# Mutating a minibinder against an Apea-like HEPN domain-containing protein

The target is an Apea-like HEPN domain-containing protein from Burkholderiales.

Target sequence: MPLINPFSTLAVPKELVVEFLGCFARCEYAMKASTYARDDHGIAAAAWQRLANDAGAWVQVQAGTPLDEAIELLTTAPPRLQSFGGGWQAVPLRGGHRLAQAIDAAVRVRHNLFHGGKHAPEAAPGRDAALVNAALVLVTAVVDQCPGDLRDAYNGA

Starting minibinder: SPPTPAQKDLVAEMRSLAKSLDDAARATGDPEDKQDARDVIEVAKKFLVEKYGVDPAYVNRQFAPLS

All structures and binding outcomes here are computed estimates, and none has been tested in the lab.

## Trial 1: F47R

Problem: What does F47R, in the binder's second helix, do to the starting design?

Solution: Predicted binding is much weaker, so the starting design remains the current lead. F47 lies against target V18, E19 and G22, while the mutant cannot be placed reliably. Arginine could in principle pair with E19, but this patch probably needs the ring's broad nonpolar face.

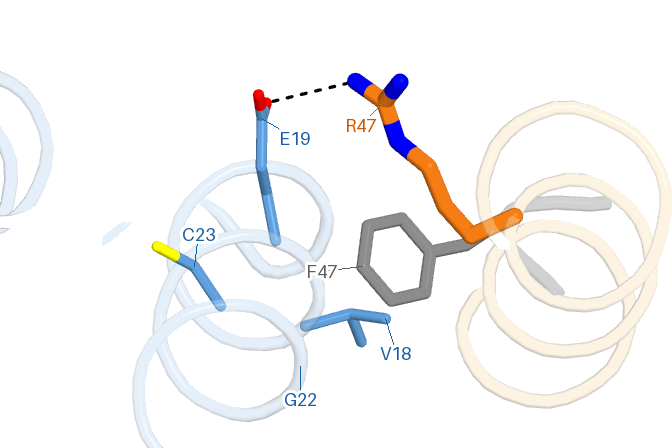
F47R beside target V18, E19, G22 and C23, with the old side chain gray, the new one orange and target residues blue. The close-ups each come from a single predicted structure, whose polar contacts are dashed; the text follows the consensus of the predictions, so the two can differ.

## Trial 2: D36R

Problem: How does a charge reversal in the second helix, D36R, fare?

Solution: It is predicted to weaken binding and is dropped. D36 forms a salt bridge with target K14 and a hydrogen bond with target N5. The mutant has no dependable bound arrangement, plausibly because attraction to the lysine turns into repulsion.

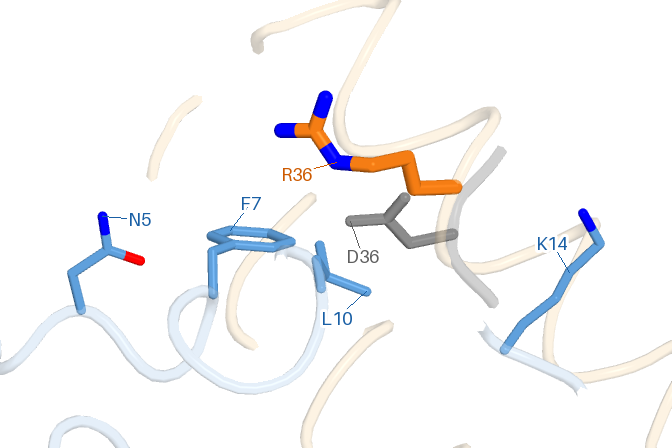
D36R with target N5, F7, L10 and K14.

## Trial 3: D39E

Problem: What if D39E lengthens an acidic side chain one turn further along?

Solution: Predicted binding is essentially unchanged, and the current lead keeps D39. Both acids touch target K14 and form a salt bridge with it, so the extra reach seems to add little.

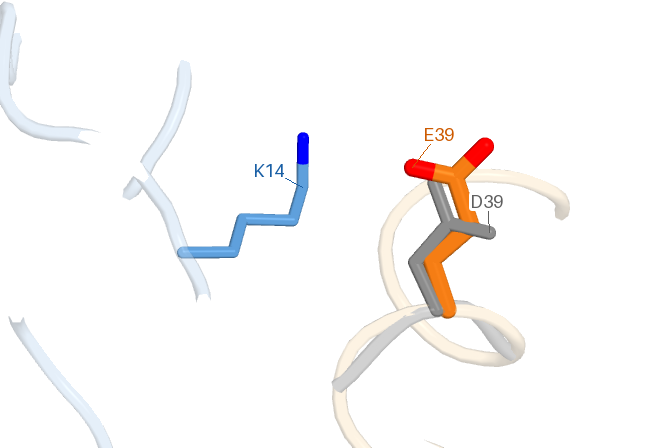
D39E next to target K14.

## Trial 4: E13F

Problem: In the first helix, what comes of trading an acid for a ring with E13F?

Solution: The mutation is predicted to be tolerated, without a gain, and E13 stays. Phenylalanine keeps the contact with target A25 and adds target L21, but gives up a salt bridge to target R110. The new packing may roughly repay the lost charge pair.

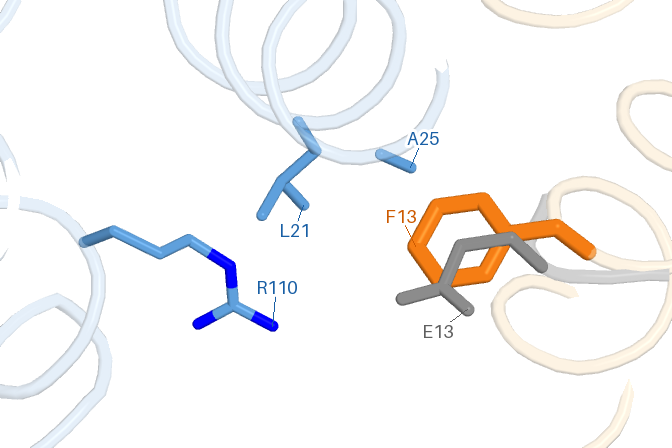
E13F among target L21, A25 and R110.

## Trial 5: L17F

Problem: How does the first helix respond to a larger hydrophobic residue, L17F?

Solution: Predicted binding is much stronger, and this variant becomes the current lead. Leucine touches target F7, L21 and F114; phenylalanine keeps these and also reaches target V17 and L113. The ring appears to fill this hydrophobic pocket more fully, and the gain comes even though binder D39 loses its salt bridge to target K14.

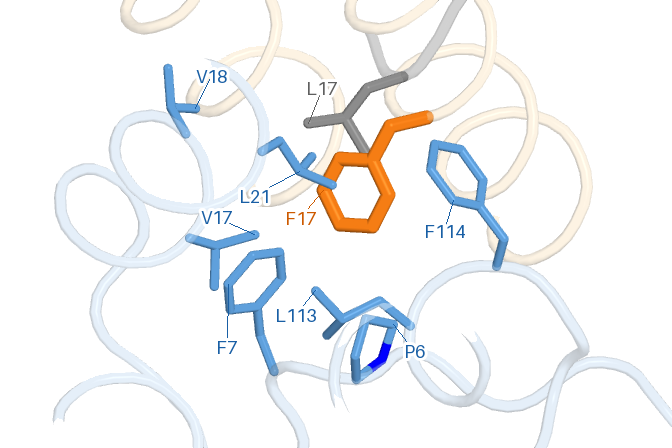
L17F with target F7, V17, L21, L113 and F114.

## Trial 6: F17G

Problem: What happens when F17G removes that side chain altogether?

Solution: This is predicted to weaken binding, so F17 stays. Glycine only grazes target F114, and the binder shifts on the target. An emptied pocket is a likely cause, and glycine may also loosen the helix.

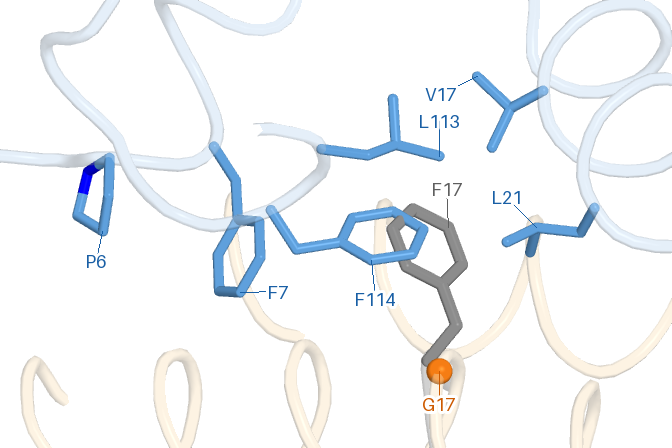
F17G with target F7, V17, L21, L113 and F114.

## Trial 7: L21F

Problem: What does L21F do, one turn beyond the binder's F17?

Solution: It is predicted to be very damaging and is set aside. Binder L21 rests on target P6 and F7, whereas the ring touches only F7. Binder F17 also loses target L113, which suggests that extra bulk here disturbs the fit next door.

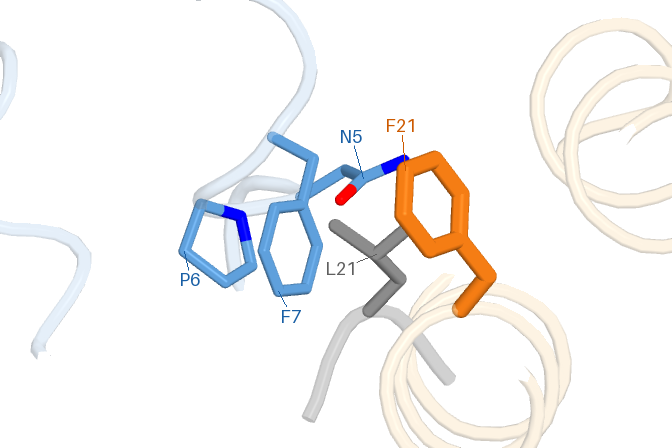
L21F near target N5, P6 and F7.

## Trial 8: M14D and A44V

Problem: How do M14D in the first helix and A44V in the second work together?

Solution: Predicted binding is far weaker, and neither is kept. M14 sits against target V18 and L21, while A44 just brushes V18. The double mutant yields no trustworthy complex. A charge on this nonpolar patch could be costly, as could crowding by valine, but the trial cannot separate them.

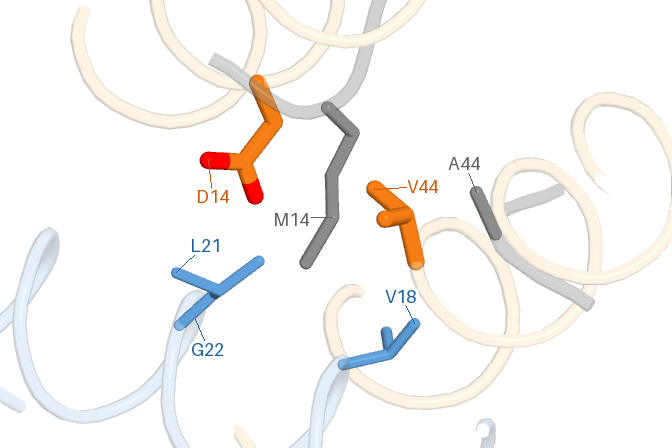
M14D and A44V with target V18, L21 and G22.

## Trial 9: M14G

Problem: What about changing position 14 alone, with M14G?

Solution: The mutation is predicted to weaken binding sharply, leaving the current lead in place. Without the methionine that covers target V18 and L21, the binder has no reliable placement. The position probably needs nonpolar bulk, a residue that supports the helix, or both.

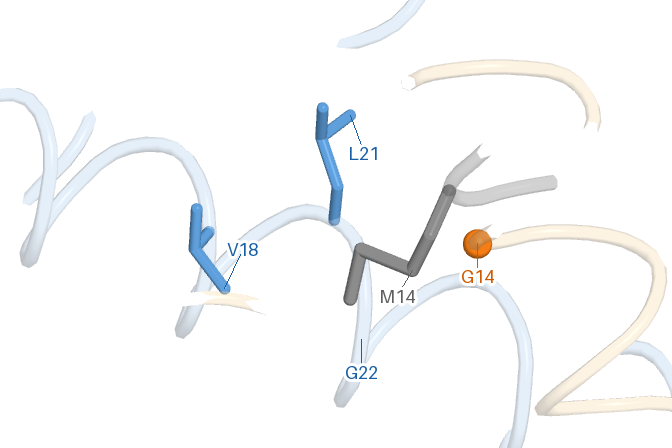
M14G opposite target V18, L21 and G22.

## Trial 10: M14L and F47Y

Problem: What follows from a conservative mutation in each helix, M14L and F47Y?

Solution: The pair is predicted to be advantageous, and both join L17F in the current lead. L14 holds on to target L21, though it misses V18 in this model. Y47 keeps target V18 and E19 and adds G22. Both retain the character of the residues they replace, which may suit this largely nonpolar surface, but neither can be credited alone.

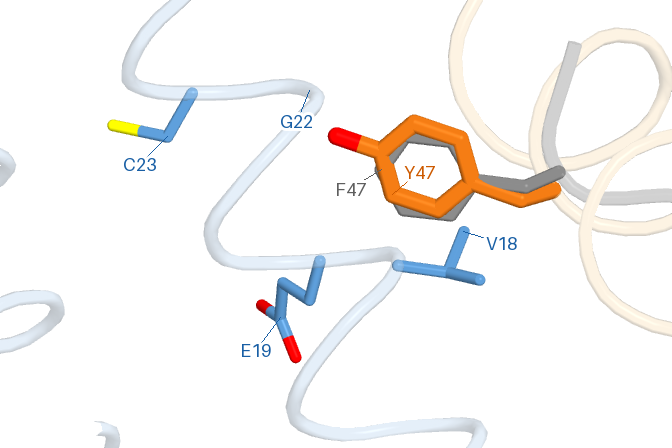
F47Y against target V18, E19, G22 and C23.

## Trial 11: D9E and Y52F

Problem: What is the effect of D9E in the first helix with Y52F in the second?

Solution: Predicted binding is weaker, so both are dropped. E9 stays on target Y29 and gains a salt bridge to target K32. F52 still touches target R26 but lacks the hydroxyl that hydrogen-bonds to it, and binder K51 loses its salt bridge to target E19. These losses may outweigh the new pair, though neither mutation is tested alone.

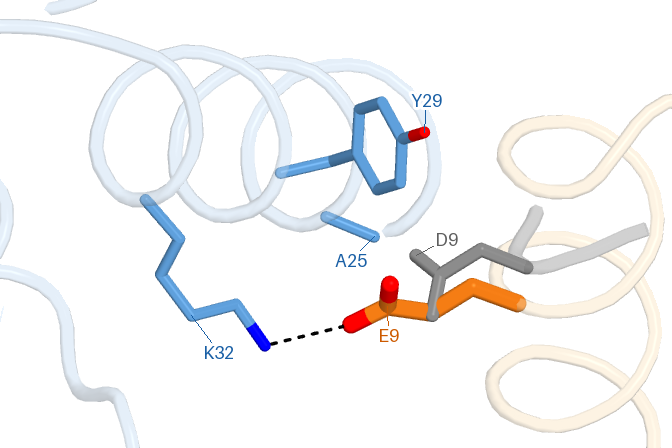
D9E with target A25, Y29 and K32.

## Trial 12: Y52E

Problem: How does an acid compare with tyrosine in Y52E?

Solution: Predicted binding is about the same, and the current lead retains Y52. A salt bridge to target R26 replaces tyrosine's packing and hydrogen bond there, apparently an even trade. The bridge from binder K51 to target E19 disappears here too, so its loss alone is unlikely to explain the previous trial.

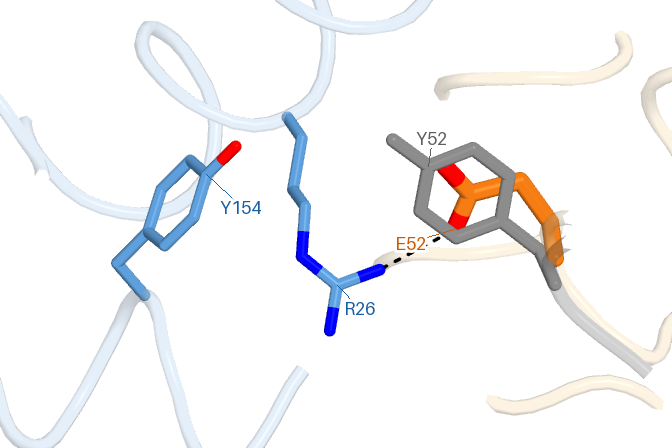
Y52E beside target R26 and Y154.

## Trial 13: A6M

Problem: Near the start of the first helix, what does the longer side chain of A6M do?

Solution: It is predicted to strengthen binding and is carried into the current lead. Alanine reaches only target Y29, while methionine spans target R26, Y29 and A157. Its flexible, uncharged chain probably settles well against the tyrosine ring and the nonpolar stem of the arginine.

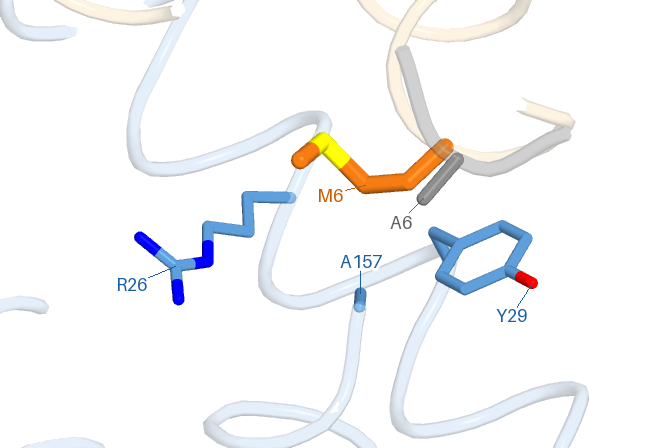
A6M with target R26, Y29 and A157.

## Trial 14: L10F

Problem: One turn along, how does the aromatic mutation L10F fare?

Solution: Predicted binding is much weaker, and L10 stays. Both side chains touch target A25 and R26, so the contacts do not explain the drop. The rigid ring may simply be too large for the space.

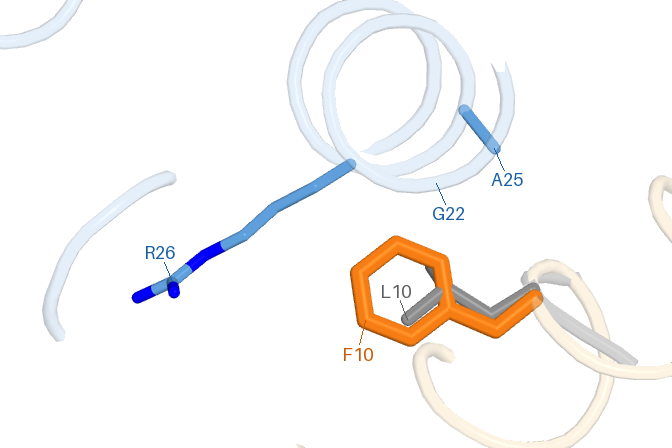
L10F facing target G22, A25 and R26.

## Trial 15: A25E and V40A

Problem: What results from A25E in the binder's first helix plus V40A in its second?

Solution: The combination is predicted to be damaging and is not kept. Binder position 25 makes no consistent target contact in either form, and position 40 touches target K14 in both. Binder D36 loses target L10, while binder A24 gains target N5. Thinner packing from alanine or the added charge could be responsible; the contacts leave it open.

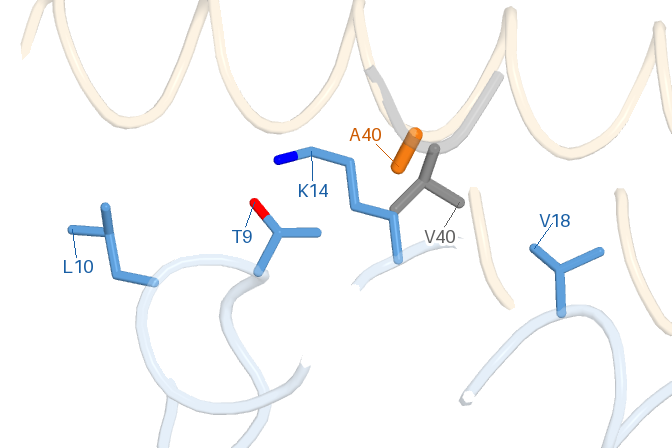
V40A near target T9, L10, K14 and V18.

## Trial 16: L10I and Y52E

Problem: What happens when L10I accompanies Y52E?

Solution: Together they are predicted to be tolerated but bring no advantage, so the current lead stands. Isoleucine, the same size as leucine, preserves the contacts with target A25 and R26. E52 again forms a salt bridge with that arginine. Set beside L10F, this suggests that binder position 10 suits a medium-sized aliphatic residue.

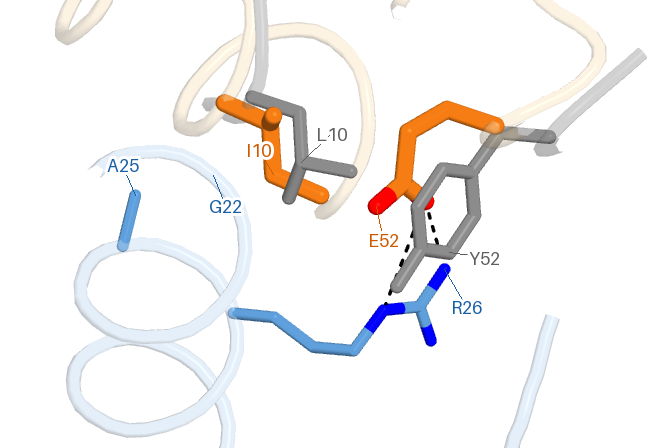
L10I and Y52E with target G22, A25 and R26.

## Trial 17: M6K and F17L

Problem: How does M6K behave alongside a return to leucine, F17L?

Solution: The pair is predicted to weaken binding greatly, and neither is adopted. K6 hydrogen-bonds to the target backbone at A153, Y154 and G156, but brings its positive charge close to target R26. L17 keeps target L21 and F114 while losing V17 and L113, and the binder changes position. Trial 5 suggests that losing the ring matters, and charge repulsion may add to the cost.

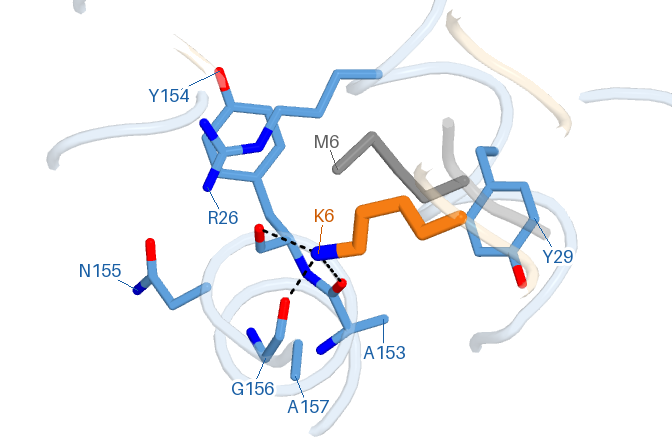
M6K with target R26, Y29, A153, Y154 and G156.

## Trial 18: M6R

Problem: What does a positive charge at position 6 do by itself, as M6R?

Solution: Predicted binding is weaker, so M6 remains. Arginine keeps target Y29 and A157 and hydrogen-bonds to the target backbone at A153, G156 and A157, but no longer touches R26. Those bonds may not make up for the lost packing and the cost of drawing a charged group out of water.

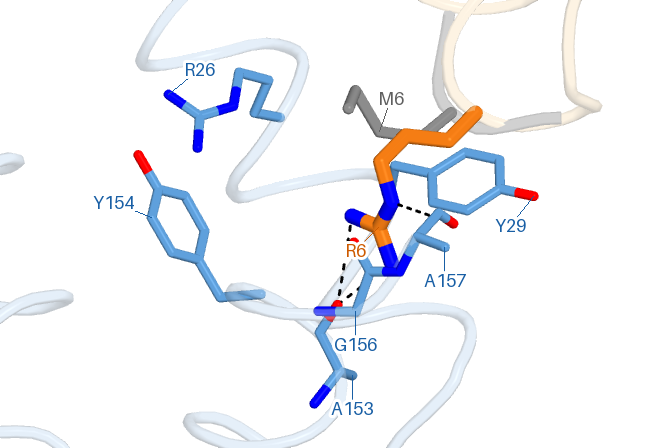
M6R with target R26, Y29, A153, G156 and A157.

## The final design

The best design of the series is that of trial 13, carrying A6M, M14L, L17F and F47Y. Its predicted binding is much stronger than the starting design's, and its interface is modeled with confidence.

Final sequence: SPPTPMQKDLVAELRSFAKSLDDAARATGDPEDKQDARDVIEVAKKYLVEKYGVDPAYVNRQFAPLS

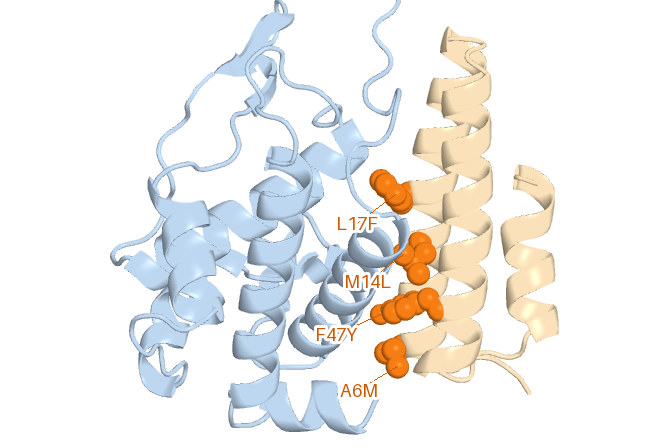
The whole final complex, with the target pale blue, the binder pale orange and the side chains of A6M, M14L, L17F and F47Y as orange spheres.

## What this target wants from a binder

The predictions favor a hydrophobic core presented by both helices. Phenylalanine at binder position 17 gives the clearest gain, reaching target V17, L21, L113 and F114. Position 14 suits leucine or methionine against target V18 and L21, and position 47 suits an aromatic ring over target V18, E19 and G22. L14 and Y47 are favored as a pair, with their separate shares unknown.

Around that core, the models prefer methionine at binder position 6, against target R26, Y29 and A157, and a leucine-sized residue at position 10. They also favor keeping binder D36 opposite target K14. Position 52 accepts tyrosine or glutamate beside target R26, while E13F and D39E make little predicted difference.

The predictions argue against glycine at binder positions 14 and 17, arginine at 6, 36 and 47, and phenylalanine at 10 and 21. Extra bulk appears to help only where the target has room for it, and a new salt bridge or hydrogen bond does not guarantee stronger predicted binding.